# Design review: a minibinder for TsaE

The target is the tRNA threonylcarbamoyladenosine biosynthesis protein TsaE from Flavobacteriales.

Target sequence: MIIEIENESALKQAAEKLISTYGLGVYAFKGDMGAGKTTFIRNILHYIGISDFEGSPTFAIIQCYGGTNLIYHLDCYRIENQAEGFDIGLFELFTDSAYFFIEWPEKIESFLPTNVIWVYIRKEENSEKRIIEITHDNQP

Starting minibinder: QRKILSPKKKREIRRLKRQLRRGAKPYFERAVEAKKAGDDEKYRANVARTHRIHDFYAREIAKVRA

Predicted starting complex, target first:
């Protein structure tokens, strides 16, 4: 699935379509710094009922939100090796029935379960336009 | 809607998570060493084992939460 984003309204609509399509699960966000990963996650969180977005949890690594469903926002930028991920309990975390929104997922590849929803975001050169490409590992 | 879990259910989930961690640890460590050594086949085999262990315990935990 490929979505072209020209403005914030289109980004909001993309967030709604993503969540309506896949529901609870693990969403892994790839893209260069500045591509709009955090902004897209903010719109997703707003759609599922979180009005007080706290930004990317770069230092804390994991931010949890309550509500109708359990929601985890992970920023793995600072994870330096696989042992760090194991020590903070990533295997145990993915046993929860929840939304997981993961920035820098390549840092924790060995911990990711099956059926990850991959979200690639890139910015068009010399434009504010973004392209969101969504794939998933397994067919149903 | 999330359900409030009894103290008994919370203890059982913690026990299952400890078992998951203990069961996965040796395969995770082998995968880490295989990656350092460039042994892609051994890396993939050990990661696949950790996924199977994770999936088993995820199902067991879901039963307790139900």
């Amino acid at each position: 699935m490929i979505i072209e984003i020209e403005n914030e309204s289109a980004l909001k609509q993309a967030a709604e379509k993503l969540i309506s399509t896949y529901g609870l699960g693990v969403y892994a966000f790839k893209g260069d710094m500045g591509a709009g990963k955090t902004t897209f996650i903010r719109n997703i969180l707003h759609y599922i009922g979180i009005s007080d977005f706290e930004g990317s949890p770069t230092f804390a690594i994991i931010q949890c939100y309550g509500g109708t469903n359990l929601i985890y926002h992970l920023d793995c930028y600072r994870i330096e090796n696989q042992a760090e991920g194991f020590d903070i309990g990533l295997f145990e975390l993915f046993t929860d029935s929840a939304y997981f929104f993961i920035e820098w997922p390549e840092k924790i590849e060995s911990f990711l379960p099956t059926n990850v929803i991959w979200v690639y975001i890139r910015k068009e050169e010399n434009s504010e336009k973004r392209i969101i490409e969504i794939t998933h590992d397994n067919q149903p | 809607q999330r359900k409030i879990l009894s103290p008994k259910k919370k203890r059982e989930i913690r026990r299952l998570k400890r078992q998951l961690r203990r069961g996965a640890k040796p395969y995770f460590e082998r995968a880490v060493e295989a990656k350092k050594a460039g042994d892609d086949e051994k890396y993939r085999a050990n990661v696949a084992r950790t996924h199977r262990i994770h999936d088993f315990y995820a199902r067991e935990i879901a039963k307790v939460r139900a």

All structures and binding outcomes here are computed predictions, not measurements.

## 1. Leu20Tyr and His51Phe

Leu20, on the binder's first helix, rests against target Phe91. His51, on its second helix, hydrogen bonds to the backbone of target Leu112. Once both swaps are introduced, the binder is predicted to become weaker, and the start remains the working design.

The variant has no reliable placement on the target. Phenylalanine cannot make histidine's hydrogen bond, and tyrosine may crowd the leucine site, but their effects cannot be separated.

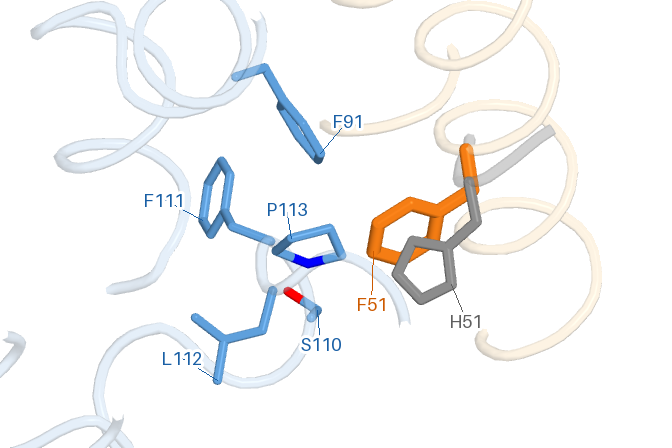
His51Phe near target Ser110, Leu112 and Pro113, with the old side chain gray, the new one orange and target residues blue. Here and below, any dashes link polar atoms that lie close in one sampled model; a bond that most other predictions lack is treated as absent in the text.

## 2. Arg21Met and Tyr43Phe

Binder Arg21, on the first helix, lies against target Phe86, hydrogen bonds to its backbone and forms salt bridges with Asp87 and Glu92. Binder Tyr43, on the second, grazes target Ser110. The model points to impaired binding, so the pair is dropped.

No dependable complex emerges. Losing a positive charge beside acidic residues is a plausible cause, though the missing tyrosine hydroxyl could contribute.

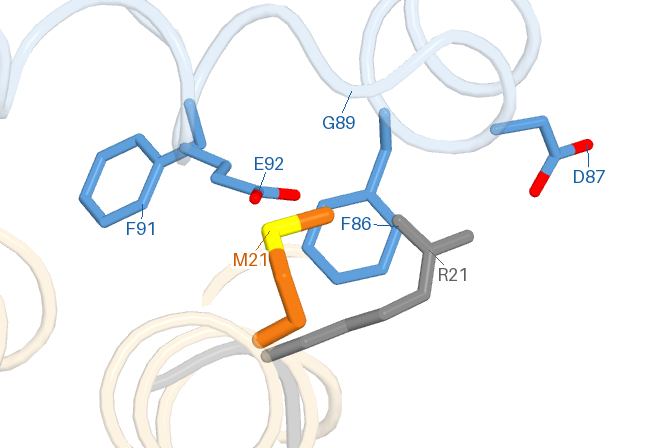
Arg21Met with target Phe86, Asp87 and Glu92.

## 3. Arg2Phe

Arg2 sits in the binder's N-terminal loop, touching target Leu70. With phenylalanine there, predicted binding is essentially unchanged from the working design, which stays as it is.

The variant's position on the target is uncertain, so this is only tentative evidence that the arginine is dispensable.

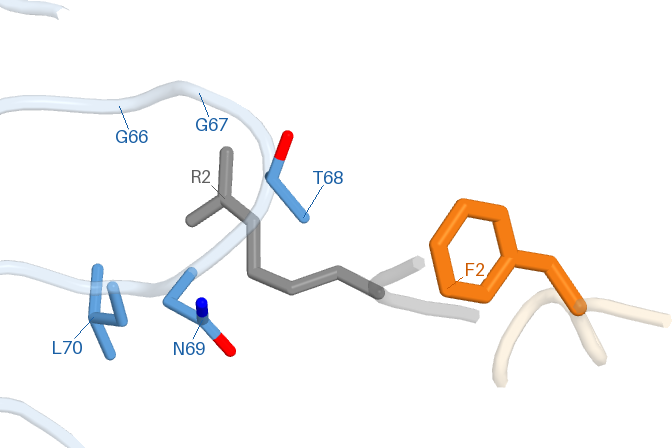
Arg2Phe, laid onto the earlier design's pose, beside target Thr68, Asn69 and Leu70.

## 4. His54Phe

His54, on the binder's second helix, contacts target Phe94. Upon its swap to phenylalanine, the complex is predicted to form far more readily, and this becomes the working design.

The new ring keeps Phe94 and also reaches target Phe91, Thr95 and Pro113. A nonpolar ring probably suits this largely hydrophobic patch better than histidine, whose nitrogens need polar partners when buried. Neighboring contacts adjust too: binder Lys25 gains a salt bridge to target Asp87, while binder Arg21 loses its hydrogen bond.

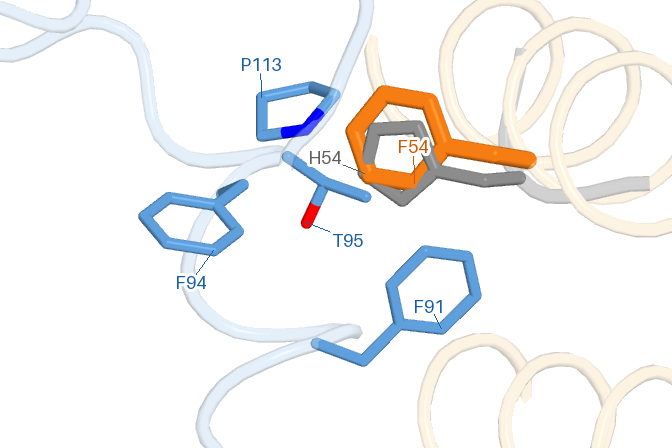
His54Phe among target Phe91, Phe94, Thr95 and Pro113.

## 5. Val32Met

In the working design, Val32 on the binder's first helix only brushes target Ser110. For binding, methionine here is predicted to be beneficial, and the swap is carried forward.

Met32 settles against target Gln82, probably helped by its longer, flexible side chain. Binder Arg21 regains its hydrogen bond, binder Phe28 recovers contact with target Phe91, and binder Tyr43 hydrogen bonds to target Glu109. The Lys25 salt bridge disappears, but the rearrangement may account for some of the gain.

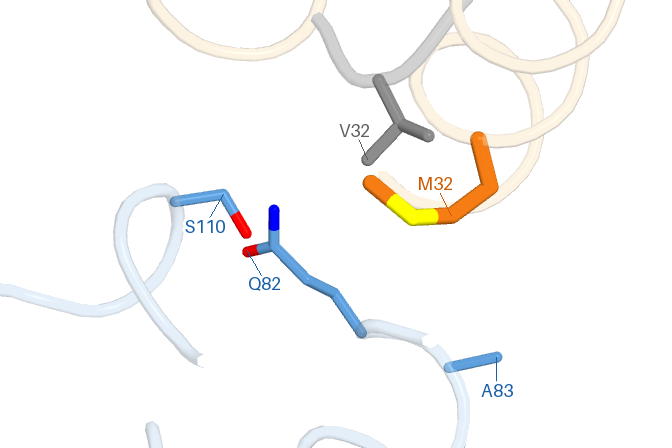
Val32Met with target Gln82, Ala83 and Ser110.

## 6. Asp40Glu

Asp40, on the binder's second helix, makes no lasting contact with the target. All told, the glutamate variant is predicted to bind no differently, and it is not kept.

Glu40 also stays clear of the target and preserves the charge. Binder Lys35 and Tyr43 lose their links to target Glu109, which suggests those links contribute little.

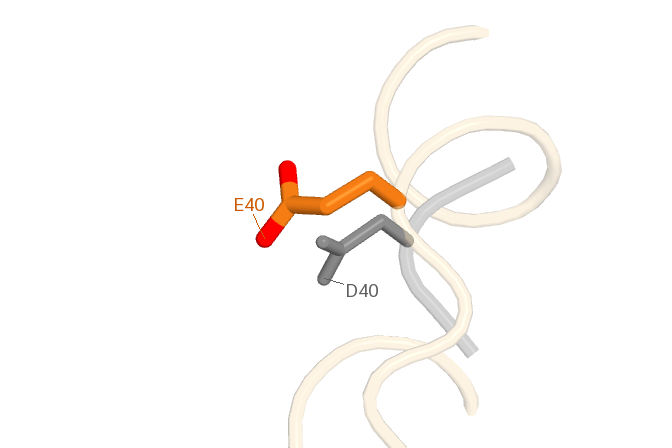
Asp40Glu, with no target residue close enough to be drawn.

## 7. Arg21Gln and Ala24Leu

Binder Arg21 now engages target Phe86 and Glu92, while Ala24, a turn along the same helix, just reaches Phe86. Once these swaps are introduced, the binder is expected to become much weaker, and both are discarded.

Gln21 keeps the packing and backbone hydrogen bond at target Phe86 but loses Glu92, salt bridge included. Leu24 leans on Phe86, and binder Leu20 loses target Phe91. The missing charge, crowding by the new leucine, or both could be responsible.

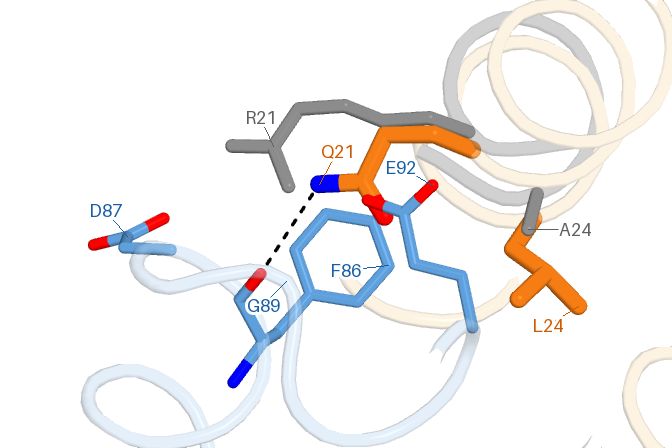
Arg21Gln and Ala24Leu near target Phe86, Asp87 and Glu92.

## 8. Arg21Asn and Phe28Gln

Binder Arg21, the partner of target Phe86 and Glu92, changes together with Phe28, a first-helix residue nestled among target Gln82, Ala83, Phe86, Phe91 and Phe111. The model indicates severely impaired binding, leaving the working design in place.

Asn21 retains only its contact with Phe86. Gln28 still meets the target's phenylalanines and hydrogen bonds to Ser110, but gives up Gln82 and Ala83. Either a lost salt bridge or a polar amide in an aromatic pocket could explain the drop.

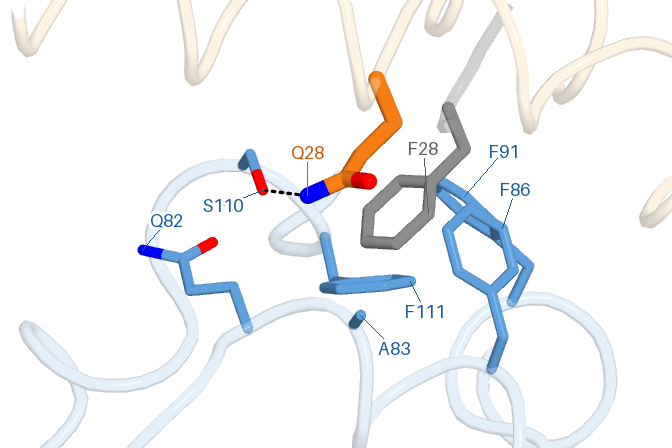
Phe28Gln with target Gln82, Ala83, Phe86, Phe91, Ser110 and Phe111.

## 9. Ala24Val and Ile61Val

Binder Ala24 is at the edge of target Phe86, and Ile61, late in the second helix, lies against target Thr95. For this pair, the prediction is improved binding relative to the working design, and both swaps are adopted.

Val24 contacts target Phe91, while Val61 keeps Thr95. A modestly larger hydrophobic side chain at position 24 may fill spare room beside the ring, although this round cannot assign the credit to either swap.

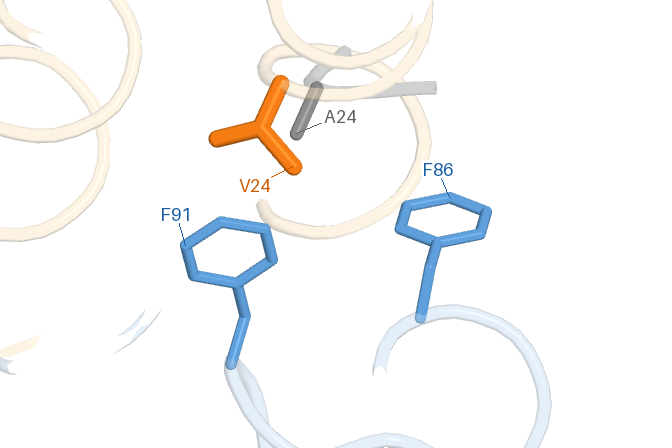
Ala24Val beside target Phe86 and Phe91.

## 10. Lys25Asn and Met32Trp

On the binder's first helix, Lys25 runs along target Phe86 and Met32 touches target Gln82. Upon these swaps, the complex is predicted to form far less readily, so neither is retained.

The model cannot place the variant with confidence. Tryptophan may be too bulky for the methionine site, while asparagine has less hydrocarbon than lysine to cover Phe86 and is less suited to a helix.

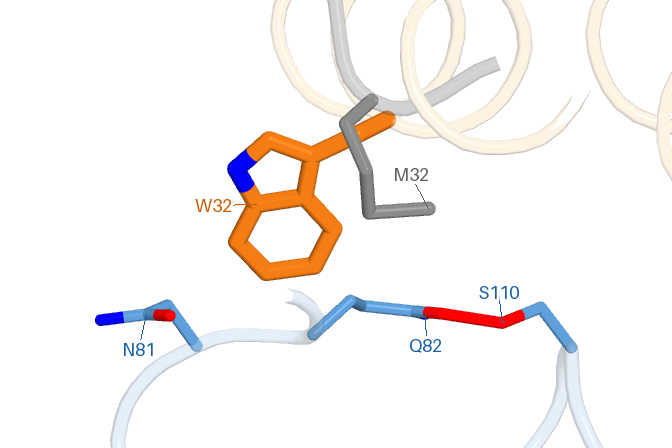
Met32Trp near target Asn81, Gln82 and Ser110.

## 11. Lys17Asn

Lys17, on the binder's first helix, contacts target Glu92 and forms a salt bridge with target Asp96. For binding, asparagine here is predicted to be strongly detrimental, and lysine stays.

Asn17 finds no stable partner, the binder shifts on the target, and binder Arg65 loses its hydrogen bond to the backbone of target Thr95. Lysine's reach and charge apparently help hold the binder in position.

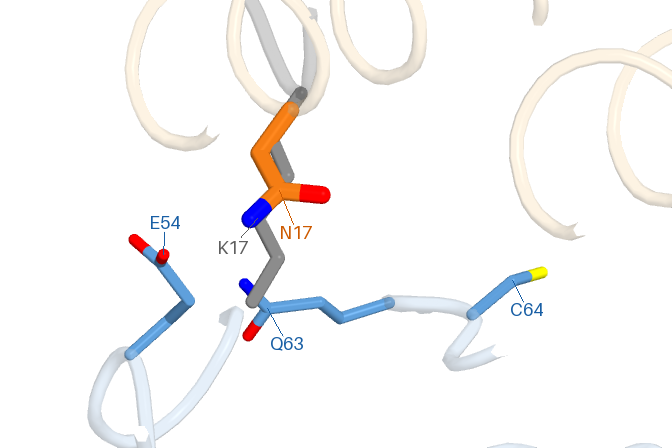
Lys17Asn, with the old binder laid onto the new pose, and target Glu54, Gln63 and Cys64.

## 12. Arg2Met

Binder Arg2 now makes a backbone-to-backbone hydrogen bond with target Thr68. All told, the methionine variant is expected to bind about as well, and the working design stands.

Met2 only skims target Gly67 and Thr68. Together with round 3, this suggests that the loop contact adds little.

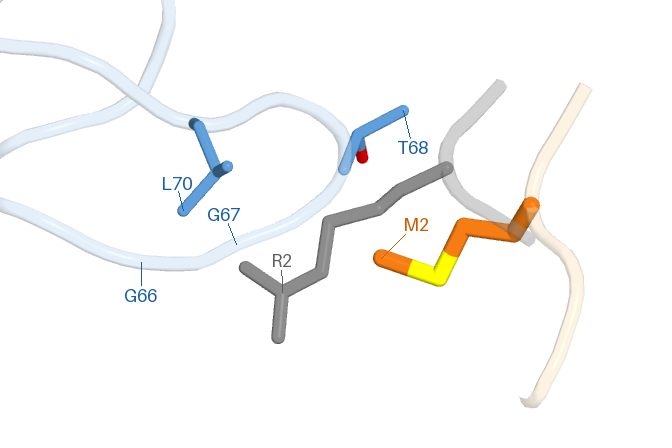
Arg2Met beside target Gly67, Thr68 and Leu70.

## 13. Phe28Gln

This swap from round 8 now comes alone, replacing the binder ring that spans target Gln82, Ala83, Phe86, Phe91 and Phe111. Once it is introduced, the binder is predicted to become much weaker, so Phe28 remains.

Gln28 keeps target Phe91 and Phe111 and hydrogen bonds to Ser110, but loses the rest. Binder Phe54 also parts from target Phe91, and binder His51 from the target Ser110 backbone. The new polar contact seems a poor substitute for a broad aromatic face.

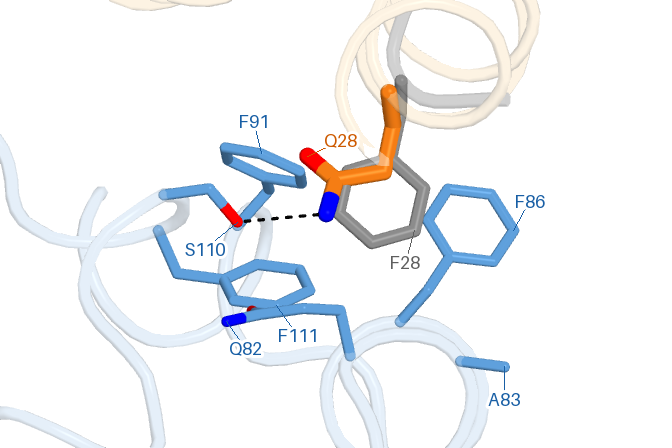
Phe28Gln among target Gln82, Ala83, Phe86, Phe91, Ser110 and Phe111.

## 14. Lys25Arg

Binder Lys25 lies across target Phe86. The model shows essentially unaltered binding with arginine, and the swap is not taken up.

Arg25 makes the same contact, as might be expected of another long, positive side chain. The backbone bond between binder Arg2 and target Thr68 disappears at no evident cost.

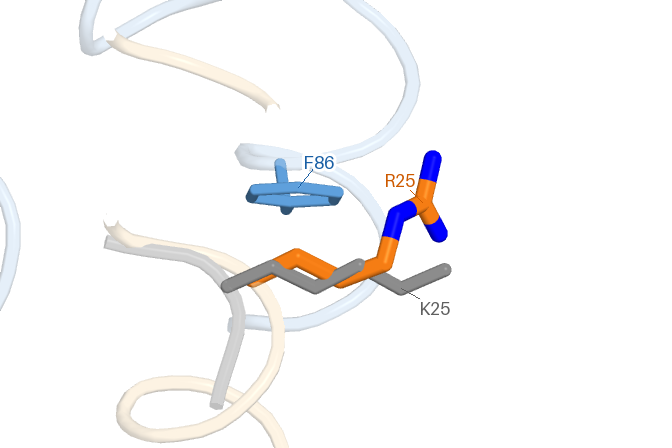
Lys25Arg against target Phe86.

## 15. His51Leu

Binder His51 hydrogen bonds to the backbone of target Ser110 and Leu112. With leucine, predicted binding is greatly weakened relative to the working design, which keeps its histidine.

No trustworthy bound arrangement is found. Leucine, like the phenylalanine of round 1, offers no side-chain hydrogen bond, so the target's backbone probably needs a polar partner here.

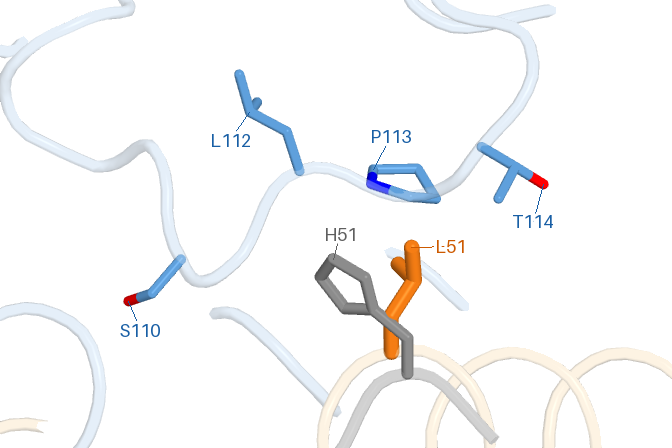
His51Leu, laid onto the earlier design's pose, near target Ser110, Leu112 and Pro113.

## 16. Ala58Phe

Ala58, on the binder's second helix, has only slight contact with target Thr95. Upon its swap to phenylalanine, the complex is predicted to form about as readily, and alanine is retained.

Phe58 rests on Thr95, and binder Arg65 draws against target Asp96. The added contacts do not explain the lack of gain.

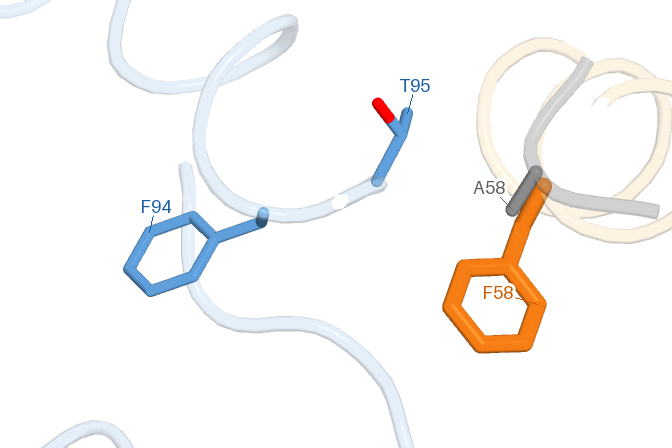
Ala58Phe near target Phe94 and Thr95.

## 17. Arg2Leu and Phe28Ile

Binder Arg2 bonds through its backbone to target Thr68, and binder Phe28 fills the pocket lined by target Phe86, Phe91 and Phe111. For binding, the pair is predicted to be highly detrimental, and it is set aside.

The variant has no convincing position on the target. Since position 2 tolerates other swaps, Phe28Ile is the likelier cause, though it is not isolated. Isoleucine is hydrophobic but lacks the ring's breadth.

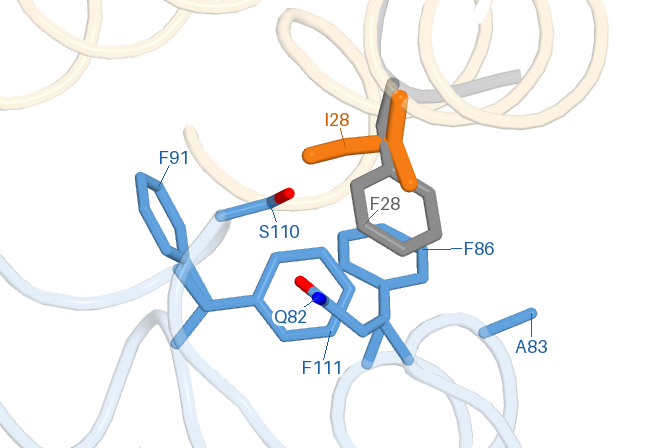
Phe28Ile with target Phe86, Phe91 and Phe111.

## 18. Lys35Ala and Val61Ile

Lys35, on the binder's first helix, forms a salt bridge with target Glu109, and binder Val61 touches target Thr95. All told, this variant is predicted to bind no differently, so the working design continues unchanged.

Ala35 loses touch with the target, while Ile61 keeps Thr95. Unless the effects cancel, the Glu109 bridge is dispensable, in line with round 6, and the gain in round 9 probably owes more to Val24.

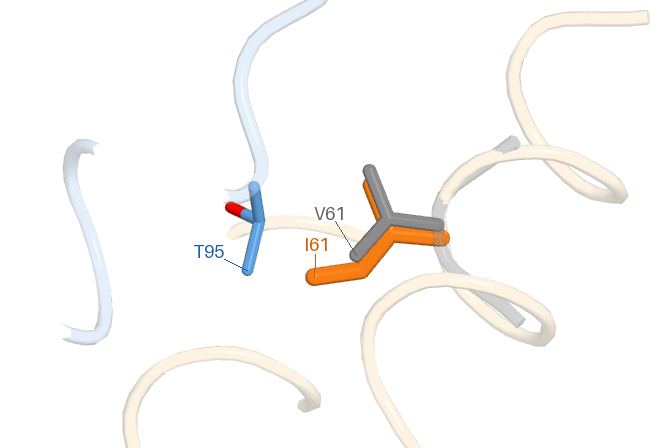
Val61Ile beside target Thr95.

## 19. Val61Thr

This swap puts a hydroxyl in place of a methyl on binder Val61, which contacts target Thr95. Once it is introduced, the binder is predicted to be neither tighter nor weaker, and valine stays.

Thr61 makes only a glancing contact with Thr95, suggesting that close packing at this position matters little.

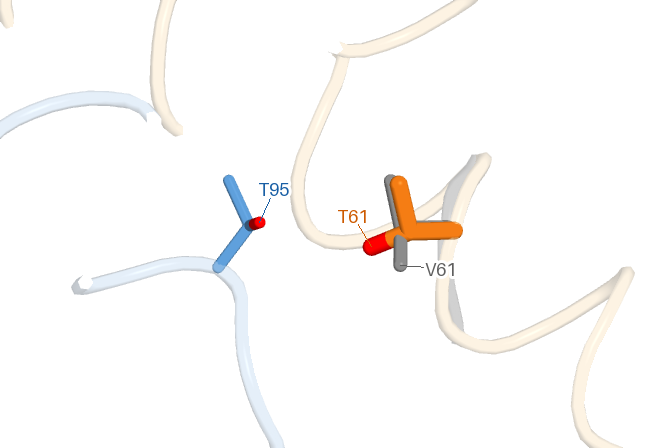
Val61Thr beside target Thr95.

## The best design and what TsaE wants

The best design comes from round 9. It carries Ala24Val, Val32Met, His54Phe and Ile61Val, and has a confidently modelled interface with far better predicted binding than the start.

Final sequence: QRKILSPKKKREIRRLKRQLRRGVKPYFERAMEAKKAGDDEKYRANVARTHRIFDFYAREVAKVRA

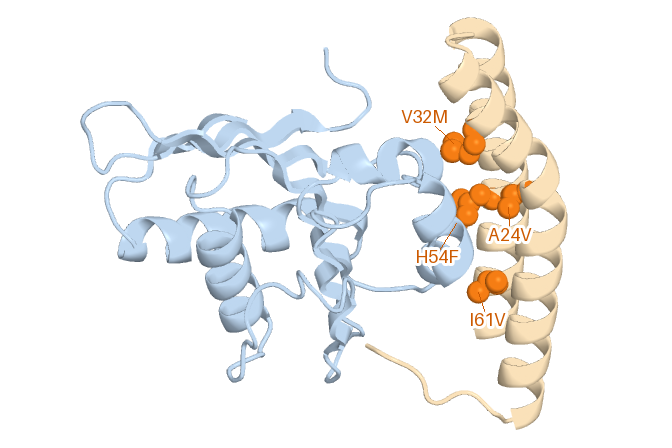
The whole final complex, with the target pale blue, the binder pale orange and side chains that differ from the start as orange spheres.

The predictions favor a binder that covers the target's hydrophobic surface around Phe86, Phe91, Phe94, Phe111 and Pro113. Phenylalanines at binder positions 28 and 54 have the clearest support. Leu20, Val24 and Thr50 of the binder add contact with target Phe91, and a flexible methionine at position 32 suits target Gln82.

They also favor particular polar partners: histidine at binder position 51 for the target backbone at Ser110 and Leu112, and lysine at 17 for target Asp96. Arginine at 21, facing target Glu92, looks worth keeping, though it is never changed alone. Binder Arg65 engages target Thr95 and Asp96 but is untested. Binder positions 2, 40, 58 and 61, and probably 35, tolerate some change, and 25 accepts lysine or arginine.

The predictions argue against removing the ring at binder position 28, making 51 purely hydrophobic, or putting short, neutral side chains at 17 and probably 21. Tyrosine at 20, leucine at 24, asparagine at 25 and tryptophan at 32 also call for caution, although the evidence against each comes only from paired swaps.